# Antibody designs against a Streptosporangiaceae antibiotic biosynthesis monooxygenase

The target was an antibiotic biosynthesis monooxygenase from Streptosporangiaceae: MTVRVLLRYRGSEDEIGAAFHTISRKLQGTPGLLGSELWRDIGDSRAFVVSSEWTSREAFDTWERGPDHKATTQPLRPYHDSAGGRAFELVEVVAAYR

The starting Fv, with its heavy chain (HC) and light chain (LC) each numbered sequentially: VH: EVKLVESEGGLVQPGSSMKFSCTASGFYFEYEDMAWVRQVPGKGLEWVANIEHDGSDIDYLDSLKSRFIISRDNAKNILYLQMSSLKSEDTATYYCARLNIAYYFDYWGQGTTLTVSS VL: DIVMTQSQKFMSTSVGDRVSVTCKASQNIKFLSAWYQQKPGQSPKALIYSTSNRLSGVPDRFTGSGSGTDFTLTINNVQSEDLAYFCQQYYDDKMTFGGGTKLEIK

Co-folded model of the target and the binder:
């Protein structure tokens, strides 16, 4: 079952966008990573979500336990949105239409 | 609401061992990184150690890593600090804290006092 | 390791004043990780993270600013219970705190 990982950020689109692109280039070819998106809240131009899609929970866990995840994600960490409550969300895709 | 409650402190002699626990509630403990920070009388705040949500990565203040062990039990929502070969300079109030992804401490316990004295 | 220096250990002030608490890093950094407030008999409370972002519930009389090596917490309208302020940084898997600045309210 595929999973999604959601992290919330706050700041300028230019800075968050640059950080997202830096991270995404480093993540190319990561086993089990299907893709990632940067979302901007329509009602709040300073609120963002990074959504990554993984082939399985195990694929994500393997990458997260690996040696590179801290350094790879560092560019976005200062922008983490603490007002959102949770550090991150991990969800399983149980249904989808294409 | 987020709550962090440290176990009772104490007075011990130099060379002794002691273990603190911290019980967490009001959040998904297994998703959050945790830390110990101490406040030494007259010297302010000093980070002791942190541990990732799944226990896979641990960092210590260099001077403490040979004597202190941080651990966690995600089934019980408890963070631990095992301290051995205690010295008078370890006298402090010890805080359990939650470590935010942006590398700051967003929630703190009430603190528990360790006194190391002969 | 990075050293965080708060050169003013004590500052005398009065209720309603504007004060600036400073923190200097031993090398250039992009963001200061946090500012904390500590009242007597209480644990620290995070006020500001990543240099300038107020946490939820923190009054707008607290503002953070700075870049490079010099960072400032500005407190407008000082209250009778405002006492100690600490800066904190993460660098190279280590956390370090400034020595703290205690406000003495007249």
């Amino acid at each position: 079952m595929t999973v999604r990982v959601l992290l919330r950020y706050r700041g300028s689109e230019d800075e968050i966008g640059a950080a997202f692109h830096t991270i995404s280039r480093k993540l190319q070819g990561t086993p089990g990573l299907l893709g990632s998106e940067l979302w901007r809240d329509i009602g709040d131009s300073r609120a963002f979500v990074v959504s990554s899609e993984w082939t399985s929970r195990e694929a994500f866990d393997t990458w997260e336990r690996g040696p590179d995840h801290k350094a790879t994600t560092q560019p976005l960490r200062p922008y983490h949105d603490s007002a959102g409550g949770r550090a991150f969300e991990l969800v399983e895709v149980v249904a989808a239409y294409r | 609401e987020v709550k962090l409650v440290e176990s009772e402190g104490g007075l011990v002699q130099p060379g002794s061992s002691m273990k603190f626990s911290c019980t967490a509630s009001g959040f998904y403990f297994e998703y959050e990184d945790m830390a110990w920070v101490r406040q030494v009388p007259g010297k302010g705040l000093e980070w002791v150690a942190n541990i990732e949500h799944d226990g896979s990565d641990i960092d210590y203040l260099d001077s403490l890593k040979s004597r202190f062990i941080i651990s966690r039990d995600n089934a019980k929502n408890i963070l631990y600090l095992q301290m051995s070969s205690l010295k008078s300079e370890d006298t402090a109030t010890y805080y359990c804290a939650r470590l935010n992804i942006a590398y700051y401490f967003d929630y703190w316990g009430q603190g528990t006092t360790l006194t190391v004295s002969s | 390791d990075i050293v965080m220096t708060q050169s003013q250990k004590f500052m005398s002030t009065s209720v309603g004043d504007r004060v600036s608490v400073t923190c200097k890093a031993s090398q250039n950094i992009k963001f200061l990780s946090a500012w904390y407030q500590q009242k007597p008999g209480q644990s620290p409370k995070a006020l500001i993270y990543s240099t300038s972002n107020r946490l939820s519930g923190v009054p707008d009389r607290f503002t953070g600013s700075g870049s490079g090596t010099d960072f400032t917490l500005t407190i407008n309208n000082v209250q009778s219970e405002d006492l100690a302020y600490f800066c904190q940084q993460y660098y190279d898997d280590k956390m370090t705190f400034g020595g703290g600045t205690k406000l003495e309210i007249k």

All structures and binding outcomes here were computed, and none was checked by experiment.

## LC Y90H

LC Y90, in CDR-L3, only grazed target Q74. Replacing it with histidine left computed binding about the same, and the starting Fv remained the working design. Histidine made the same glancing contact, while HC Y103 lost its hydrogen bond to target R77. This peripheral position probably contributed little with either ring.

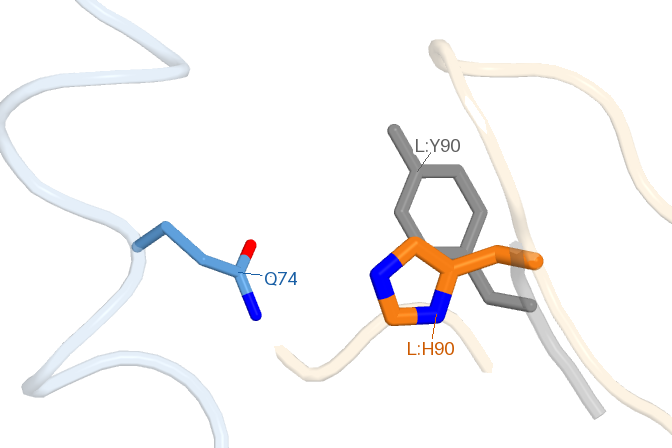
LC Y90H near target Q74, with the old side chain gray, the new one orange and target residues blue. Throughout, dashed lines are the polar contacts of just the one model drawn; only those that persist from model to model count as bonds in the text.

## HC I101L

HC I101, in CDR-H3, lay against target R77, H80 and A87 and hydrogen-bonded to R77 through its backbone. With leucine there, the Fv was expected to be a stronger binder, and it became the working design.

Leucine kept H80 and A87 but released R77. Elsewhere, HC H53 settled against target E64, and HC Y104 lost a hydrogen bond to target S82. Leucine branches farther from the backbone than isoleucine and may have fitted more comfortably, though the contacts alone did not explain the gain.

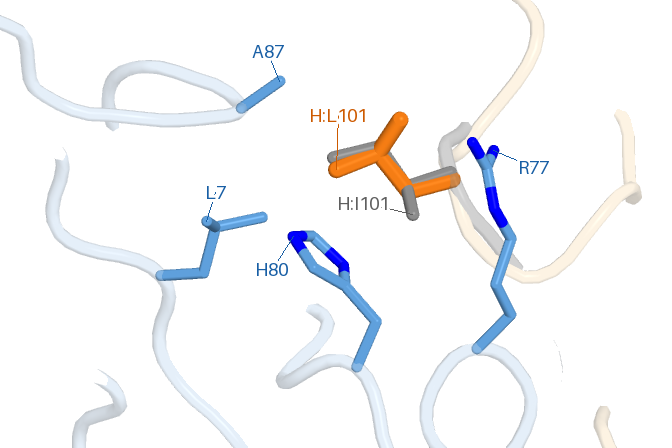
HC I101L with target L7, R77, H80 and A87.

## HC L101Y

The next design put tyrosine in place of HC L101, which touched target H80 and A87. The calculation disfavored it, so leucine stayed.

Tyrosine reached target L7, R77 and H80 and restored the backbone bond to R77, but the pose shifted. HC Y31, E32 and H53 lost their contacts with target R86, A87 and F88, respectively. HC Y28 moved onto F88, and HC E30 and Y31 engaged target R57. The ring was probably too large to fit without displacing its neighbors.

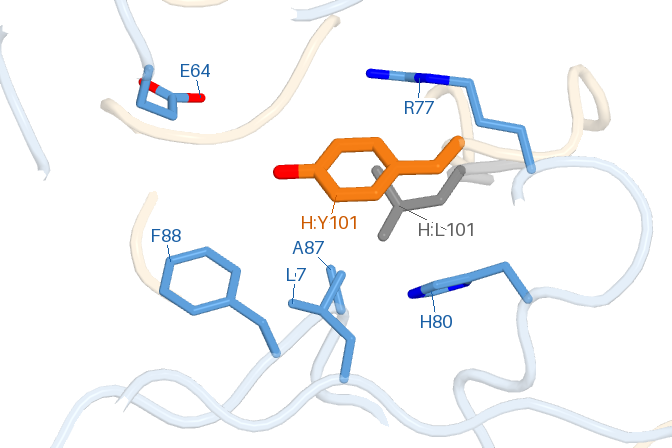
HC L101Y with target L7, E64, R77, H80, A87 and F88.

## HC D57T and LC S50R

HC D57, in CDR-H2, formed a salt bridge with target K70. LC S50, in CDR-L2, rested on target P78 and hydrogen-bonded to its backbone. With threonine and arginine in their respective places, computed binding fell sharply, and neither was kept.

The complex could not be placed with confidence, so no new contacts could be assigned. Losing the charge pair or crowding P78 with a long side chain could each have been responsible.

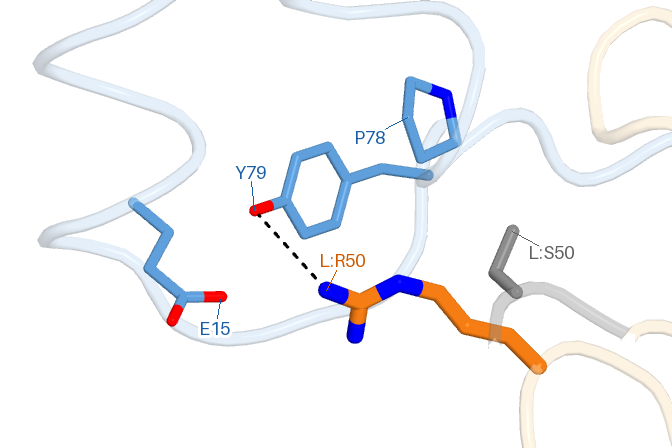
LC S50R with target E15, P78 and Y79.

## HC D54N

HC D54, in CDR-H2, made a salt bridge with target R65 but also sat near the like charge of target E64. The predicted effect of asparagine was strongly positive, and this became the working design.

N54 hydrogen-bonded to E64, lay against R65 and bonded to R65 through its backbone. HC Y103 lost its hydrogen bond to target R77. The amide has nearly the shape of aspartate, but it is neutral and can donate a hydrogen bond. Turning repulsion into a bond apparently outweighed the lost salt bridge.

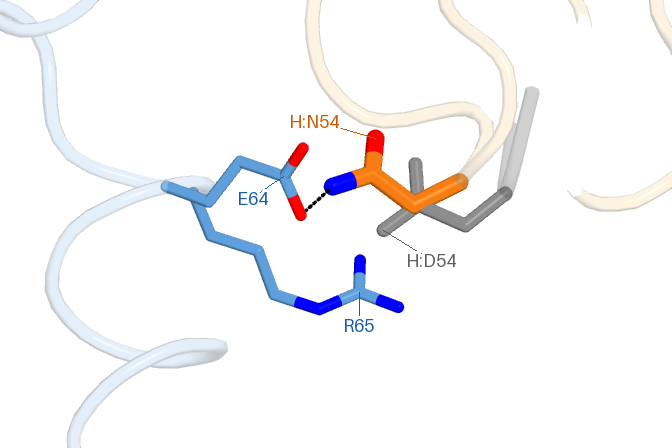
HC D54N with target E64 and R65.

## LC L32F

LC L32, in CDR-L1, had no consistent contact with the target. Phenylalanine made the Fv less likely to bind, by the model, and was dropped.

The ring met target P78 and Y79, and further contacts appeared from HC A102 to target H80, LC Y49 to D81 and LC Y90 to P78. However, HC Y28 and Y31 left target R86, and HC E32 lost its bond to the A87 backbone. The added bulk seemed to gain light-chain contact at the expense of CDR-H1.

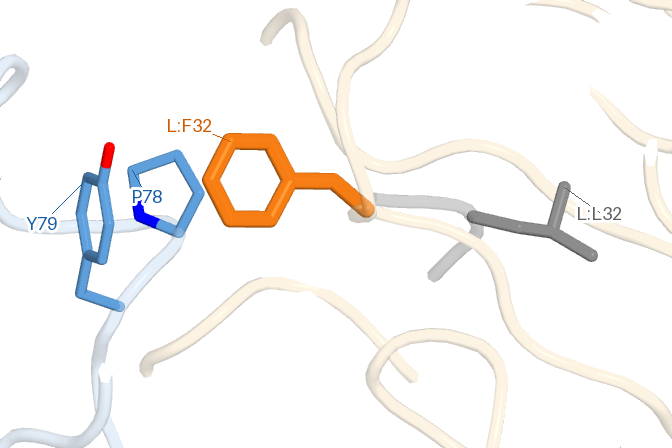
LC L32F with target P78 and Y79, the old binder overlaid on the new pose.

## HC L101E

Glutamate replaced HC L101, the nonpolar contact with target H80 and A87. This design was expected to be a much weaker binder, and leucine was retained.

E101 kept both contacts and added a salt bridge and a backbone hydrogen bond to target R77. A plausible explanation was that stripping water from a carboxylate in this partly nonpolar site cost more than the new bonds repaid.

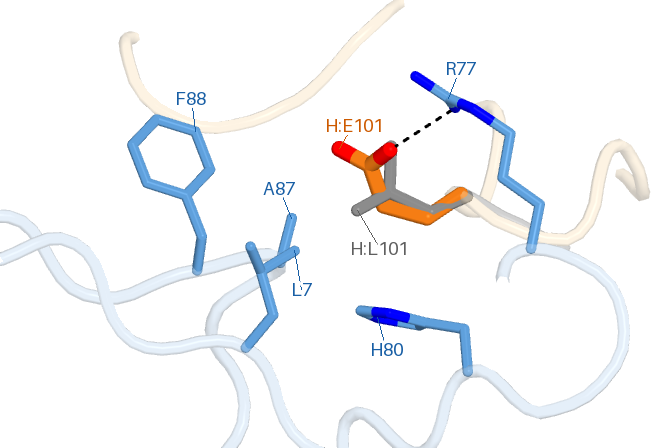
HC L101E with target L7, R77, H80, A87 and F88.

## HC H53N

HC H53, in CDR-H2, hydrogen-bonded to target E64 and lay against both E64 and F88. Computed binding went down with asparagine, so the working design was unchanged. N53 preserved the hydrogen bond but lost the close fit against both residues, suggesting that the ring's surface mattered alongside its polarity.

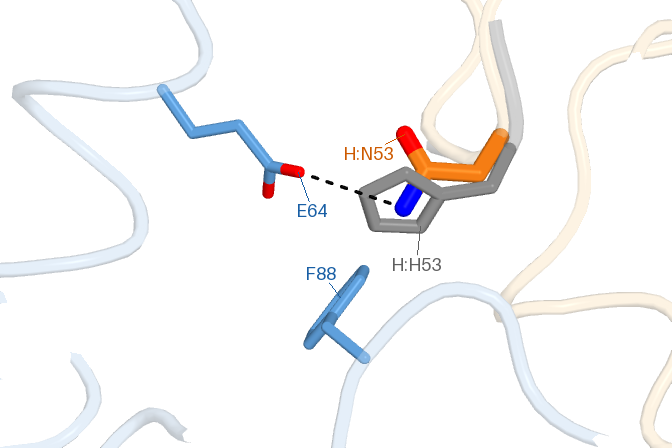
HC H53N with target E64 and F88.

## LC K30F

LC K30, in CDR-L1, brushed target Y79. The predicted effect of phenylalanine was negative, and lysine stayed.

F30 found no lasting partner. Around it, HC A102 and LC Y90 gained backbone bonds to target R77, and LC L32 met P78. LC S50 lost its bond to the P78 backbone, and LC D93 lost its salt bridge with target K70. The cost probably came from this rearrangement.

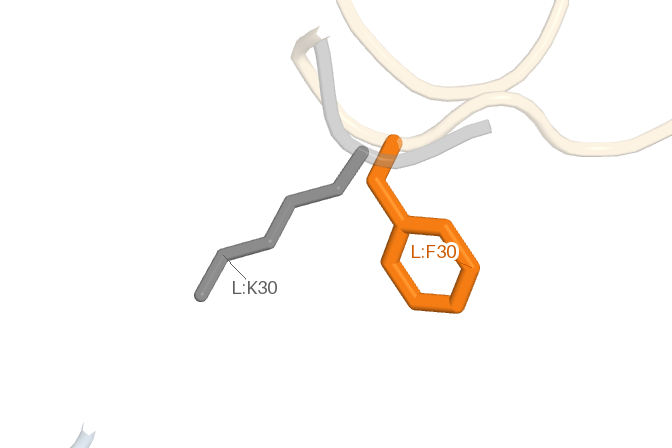
LC K30F, with the old binder overlaid on the new pose and no target residue near enough to draw.

## HC Y28S and HC N100D

HC Y28, in CDR-H1, leaned on target R86, while HC N100, in CDR-H3, hydrogen-bonded to target S82. The calculation favored replacing them with serine and aspartate, respectively, and both were carried into the working design.

S28 stayed against R86 and added a hydrogen bond to it, while D100 switched partners to target H80. A small hydroxyl can accept a bond from arginine, and a carboxylate can do so from histidine. Neither replacement was tested alone, so the credit could not be divided.

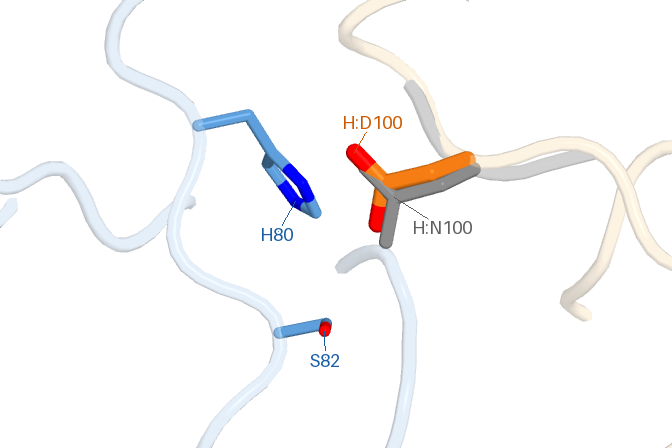
HC N100D with target H80 and S82.

## HC Y103S

In the working design, HC Y103 in CDR-H3 lay along target R77 and hydrogen-bonded to it. Serine left predicted binding essentially unchanged and was not adopted. S103 had no regular target contact, while HC D100 gained a hydrogen bond to target S82. Either the tyrosine contributed little or the new bond offset its loss.

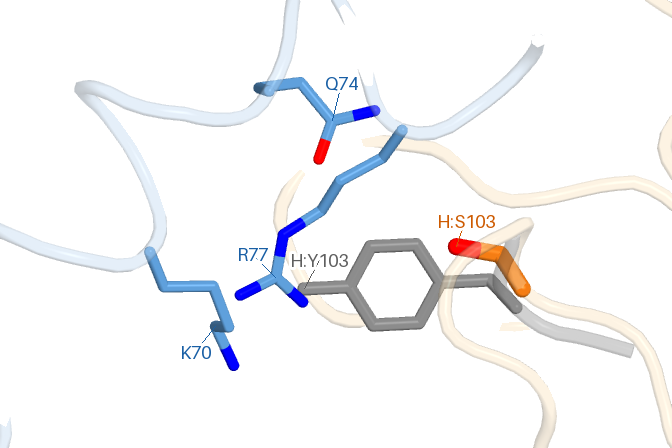
HC Y103S with target K70, Q74 and R77.

## HC Y31R and HC D57E

HC Y31, in CDR-H1, spanned target R86 and F88, and HC D57 lay against target K70 in a salt bridge. Arginine at 31 with glutamate at 57 made the design far less likely to bind, by the model, and both were discarded.

R31 kept only F88, perhaps repelled by the positive R86. E57 lost K70 and merely skimmed target G66 and H69, so conserving the charge did not conserve the salt bridge. HC E52 no longer sat near the like charge of target E64, but any relief was insufficient. Either replacement could have driven the decline.

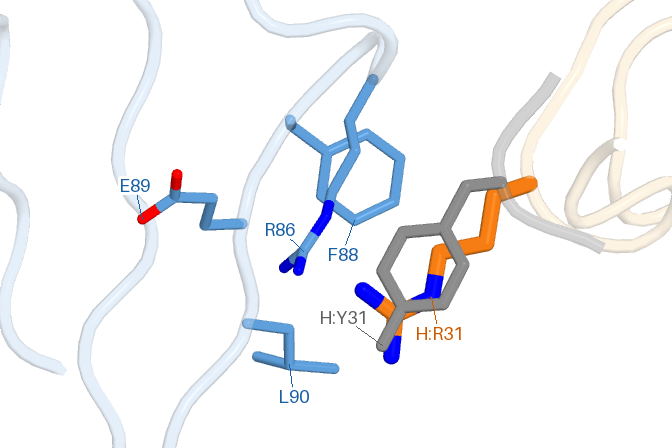
HC Y31R with target R86, F88, E89 and L90.

## HC S56Q and HC A102V

HC S56, in CDR-H2, touched target R65 and hydrogen-bonded to its backbone. HC A102, in CDR-H3, sat against target P78. Enlarging them to glutamine and valine, respectively, had a strongly negative predicted effect, and the working design stood.

Q56 still touched R65 but lost the bond, while V102 reached both P78 and H80. HC N54 and D57 loosened against target R65 and K70, and LC Y49 lost its bond to the H80 backbone. Crowding at either site, or both, was a likely cause.

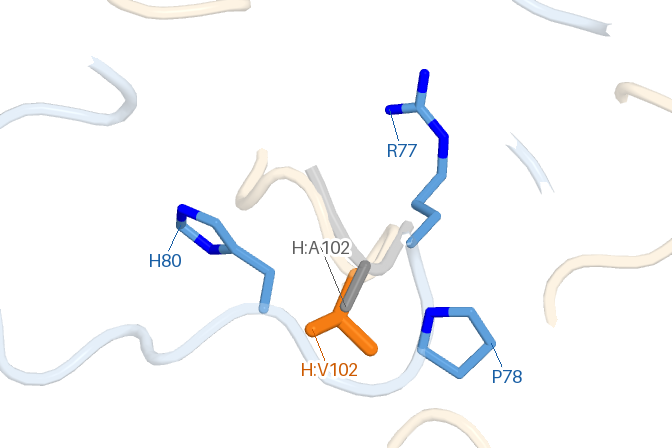
HC A102V with target R77, P78 and H80.

## HC Y31L and HC L101I

This design placed leucine at HC Y31, which contacted target R86 and F88, and restored isoleucine at HC L101, which contacted H80 and A87. Computed binding dropped steeply, and neither replacement was kept.

L31 held only F88, and HC S28 also lost R86. I101 regained its original R77 contacts, and HC D100 bonded to target S82. Isoleucine had already been disfavored relative to leucine, but the loosened hold on R86 probably added to the cost.

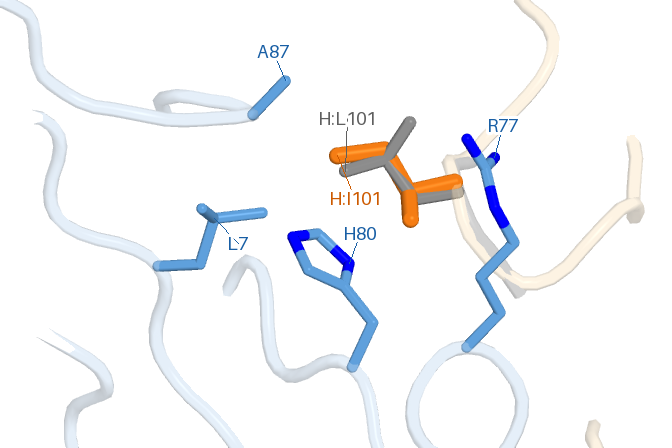
HC L101I with target L7, R77, H80 and A87.

## HC Y103D and LC F31H

HC Y103 touched and hydrogen-bonded to target R77, while LC F31, in CDR-L1, covered target P78 and Y79. With aspartate and histidine in their respective places, the Fv was expected to be a weaker binder and was set aside.

D103 formed a salt bridge with R77, and HC L101 gained a backbone bond to it. H31 kept P78 but lost Y79. The earlier tolerance of serine at HC 103 cast suspicion on the lost aromatic contact, although aspartate could have carried its own penalty.

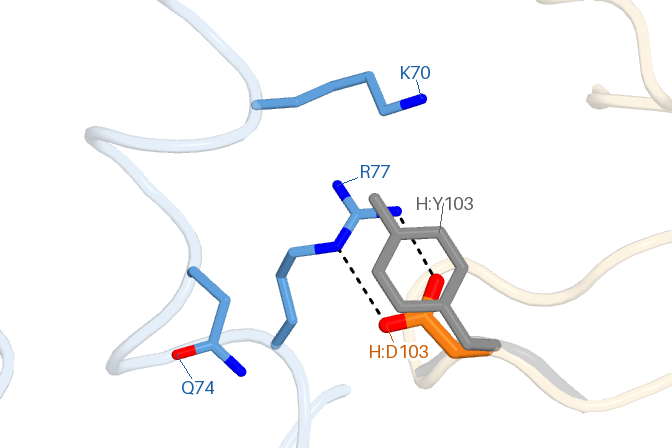
HC Y103D with target K70, Q74 and R77.

## HC A102N

HC A102 presented its methyl group to target P78. Asparagine was disfavored by the calculation, so alanine remained.

N102 still touched P78 and hydrogen-bonded to the backbones of P78 and H80, while LC K30 gained a bond to target Y79. LC Y49 lost its H80 backbone bond, and HC D57 fitted less closely against target K70. Both losses had also appeared in the design containing valine here, suggesting little room for a larger residue.

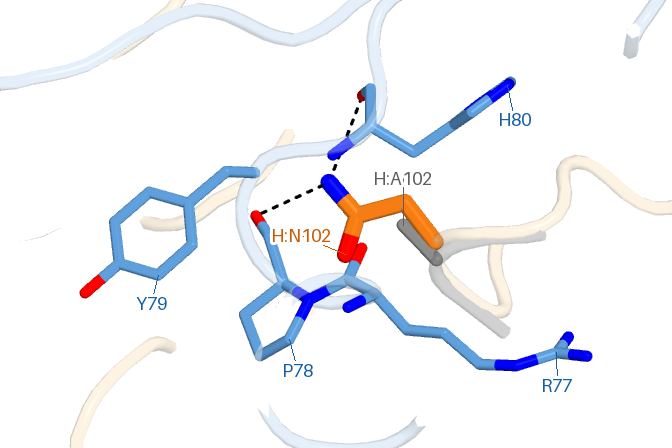
HC A102N with target R77, P78, Y79 and H80.

## LC F31D

Aspartate replaced LC F31, the ring lying over target P78 and Y79. Computed binding went down, and phenylalanine was retained.

D31 made no sustained contact. LC L32 moved onto P78, HC Y103 bonded to target K70, and LC Y49 traded the H80 backbone for target D81. The LC S50 bond to P78 and the LC D93 salt bridge with K70 disappeared. Like the histidine design, this suggested that the P78 and Y79 surface suited a nonpolar ring.

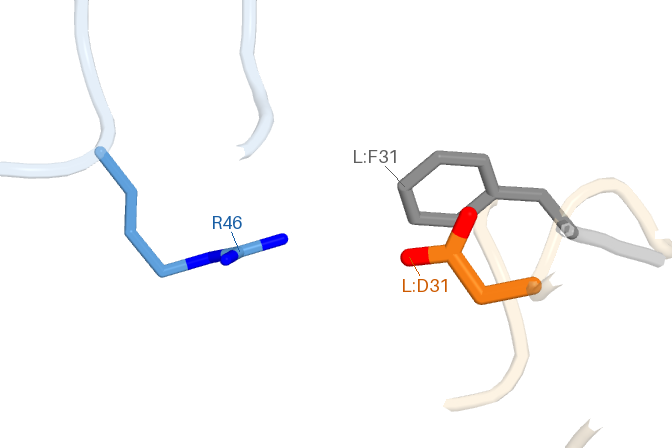
LC F31D with target R46, the old binder overlaid on the new pose.

## The final design

The best design overall carried HC Y28S, D54N, N100D and I101L with an unchanged LC. It had a confidently modelled interface and was expected to be a much stronger binder than the starting Fv.

Its sequence was: VH: EVKLVESEGGLVQPGSSMKFSCTASGFSFEYEDMAWVRQVPGKGLEWVANIEHNGSDIDYLDSLKSRFIISRDNAKNILYLQMSSLKSEDTATYYCARLDLAYYFDYWGQGTTLTVSS VL: DIVMTQSQKFMSTSVGDRVSVTCKASQNIKFLSAWYQQKPGQSPKALIYSTSNRLSGVPDRFTGSGSGTDFTLTINNVQSEDLAYFCQQYYDDKMTFGGGTKLEIK

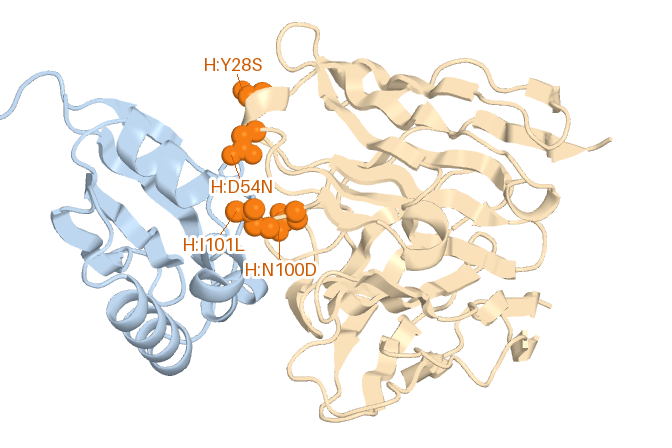
The final complex, with the target pale blue, the binder pale orange and the side chains that differ from the start as orange spheres.

## What this target wants from a binder

Along the helical surface from target E64 to K70, the predictions favored a neutral hydrogen-bond donor at HC 54, the largest single gain, and a histidine ring at HC 53. Short side chains at HC S56 and D57 appeared to suit R65 and K70, though both were changed only in paired replacements. HC D59 and LC D93 also formed salt bridges with K70.

At target H80 and A87, the calculation preferred leucine at HC 101 to isoleucine, tyrosine or glutamate. Beside P78 it favored a small HC A102, with LC F31 covering P78 and Y79, while LC Y49 and S50 bonded to the target backbone. The R86 to F88 loop was held by HC S28, Y31 and E32, and every design that loosened HC Y31 from R86 was disfavored. HC S28 and D100 were supported only as a pair. LC 90 tolerated histidine, and HC 103 tolerated serine.

The predictions argued against a negative charge at HC 54 or 101, added bulk at HC 102, and phenylalanine at LC 30 or 32. New salt bridges to target R77 appeared only in disfavored designs, and added contacts often came at the price of established ones elsewhere.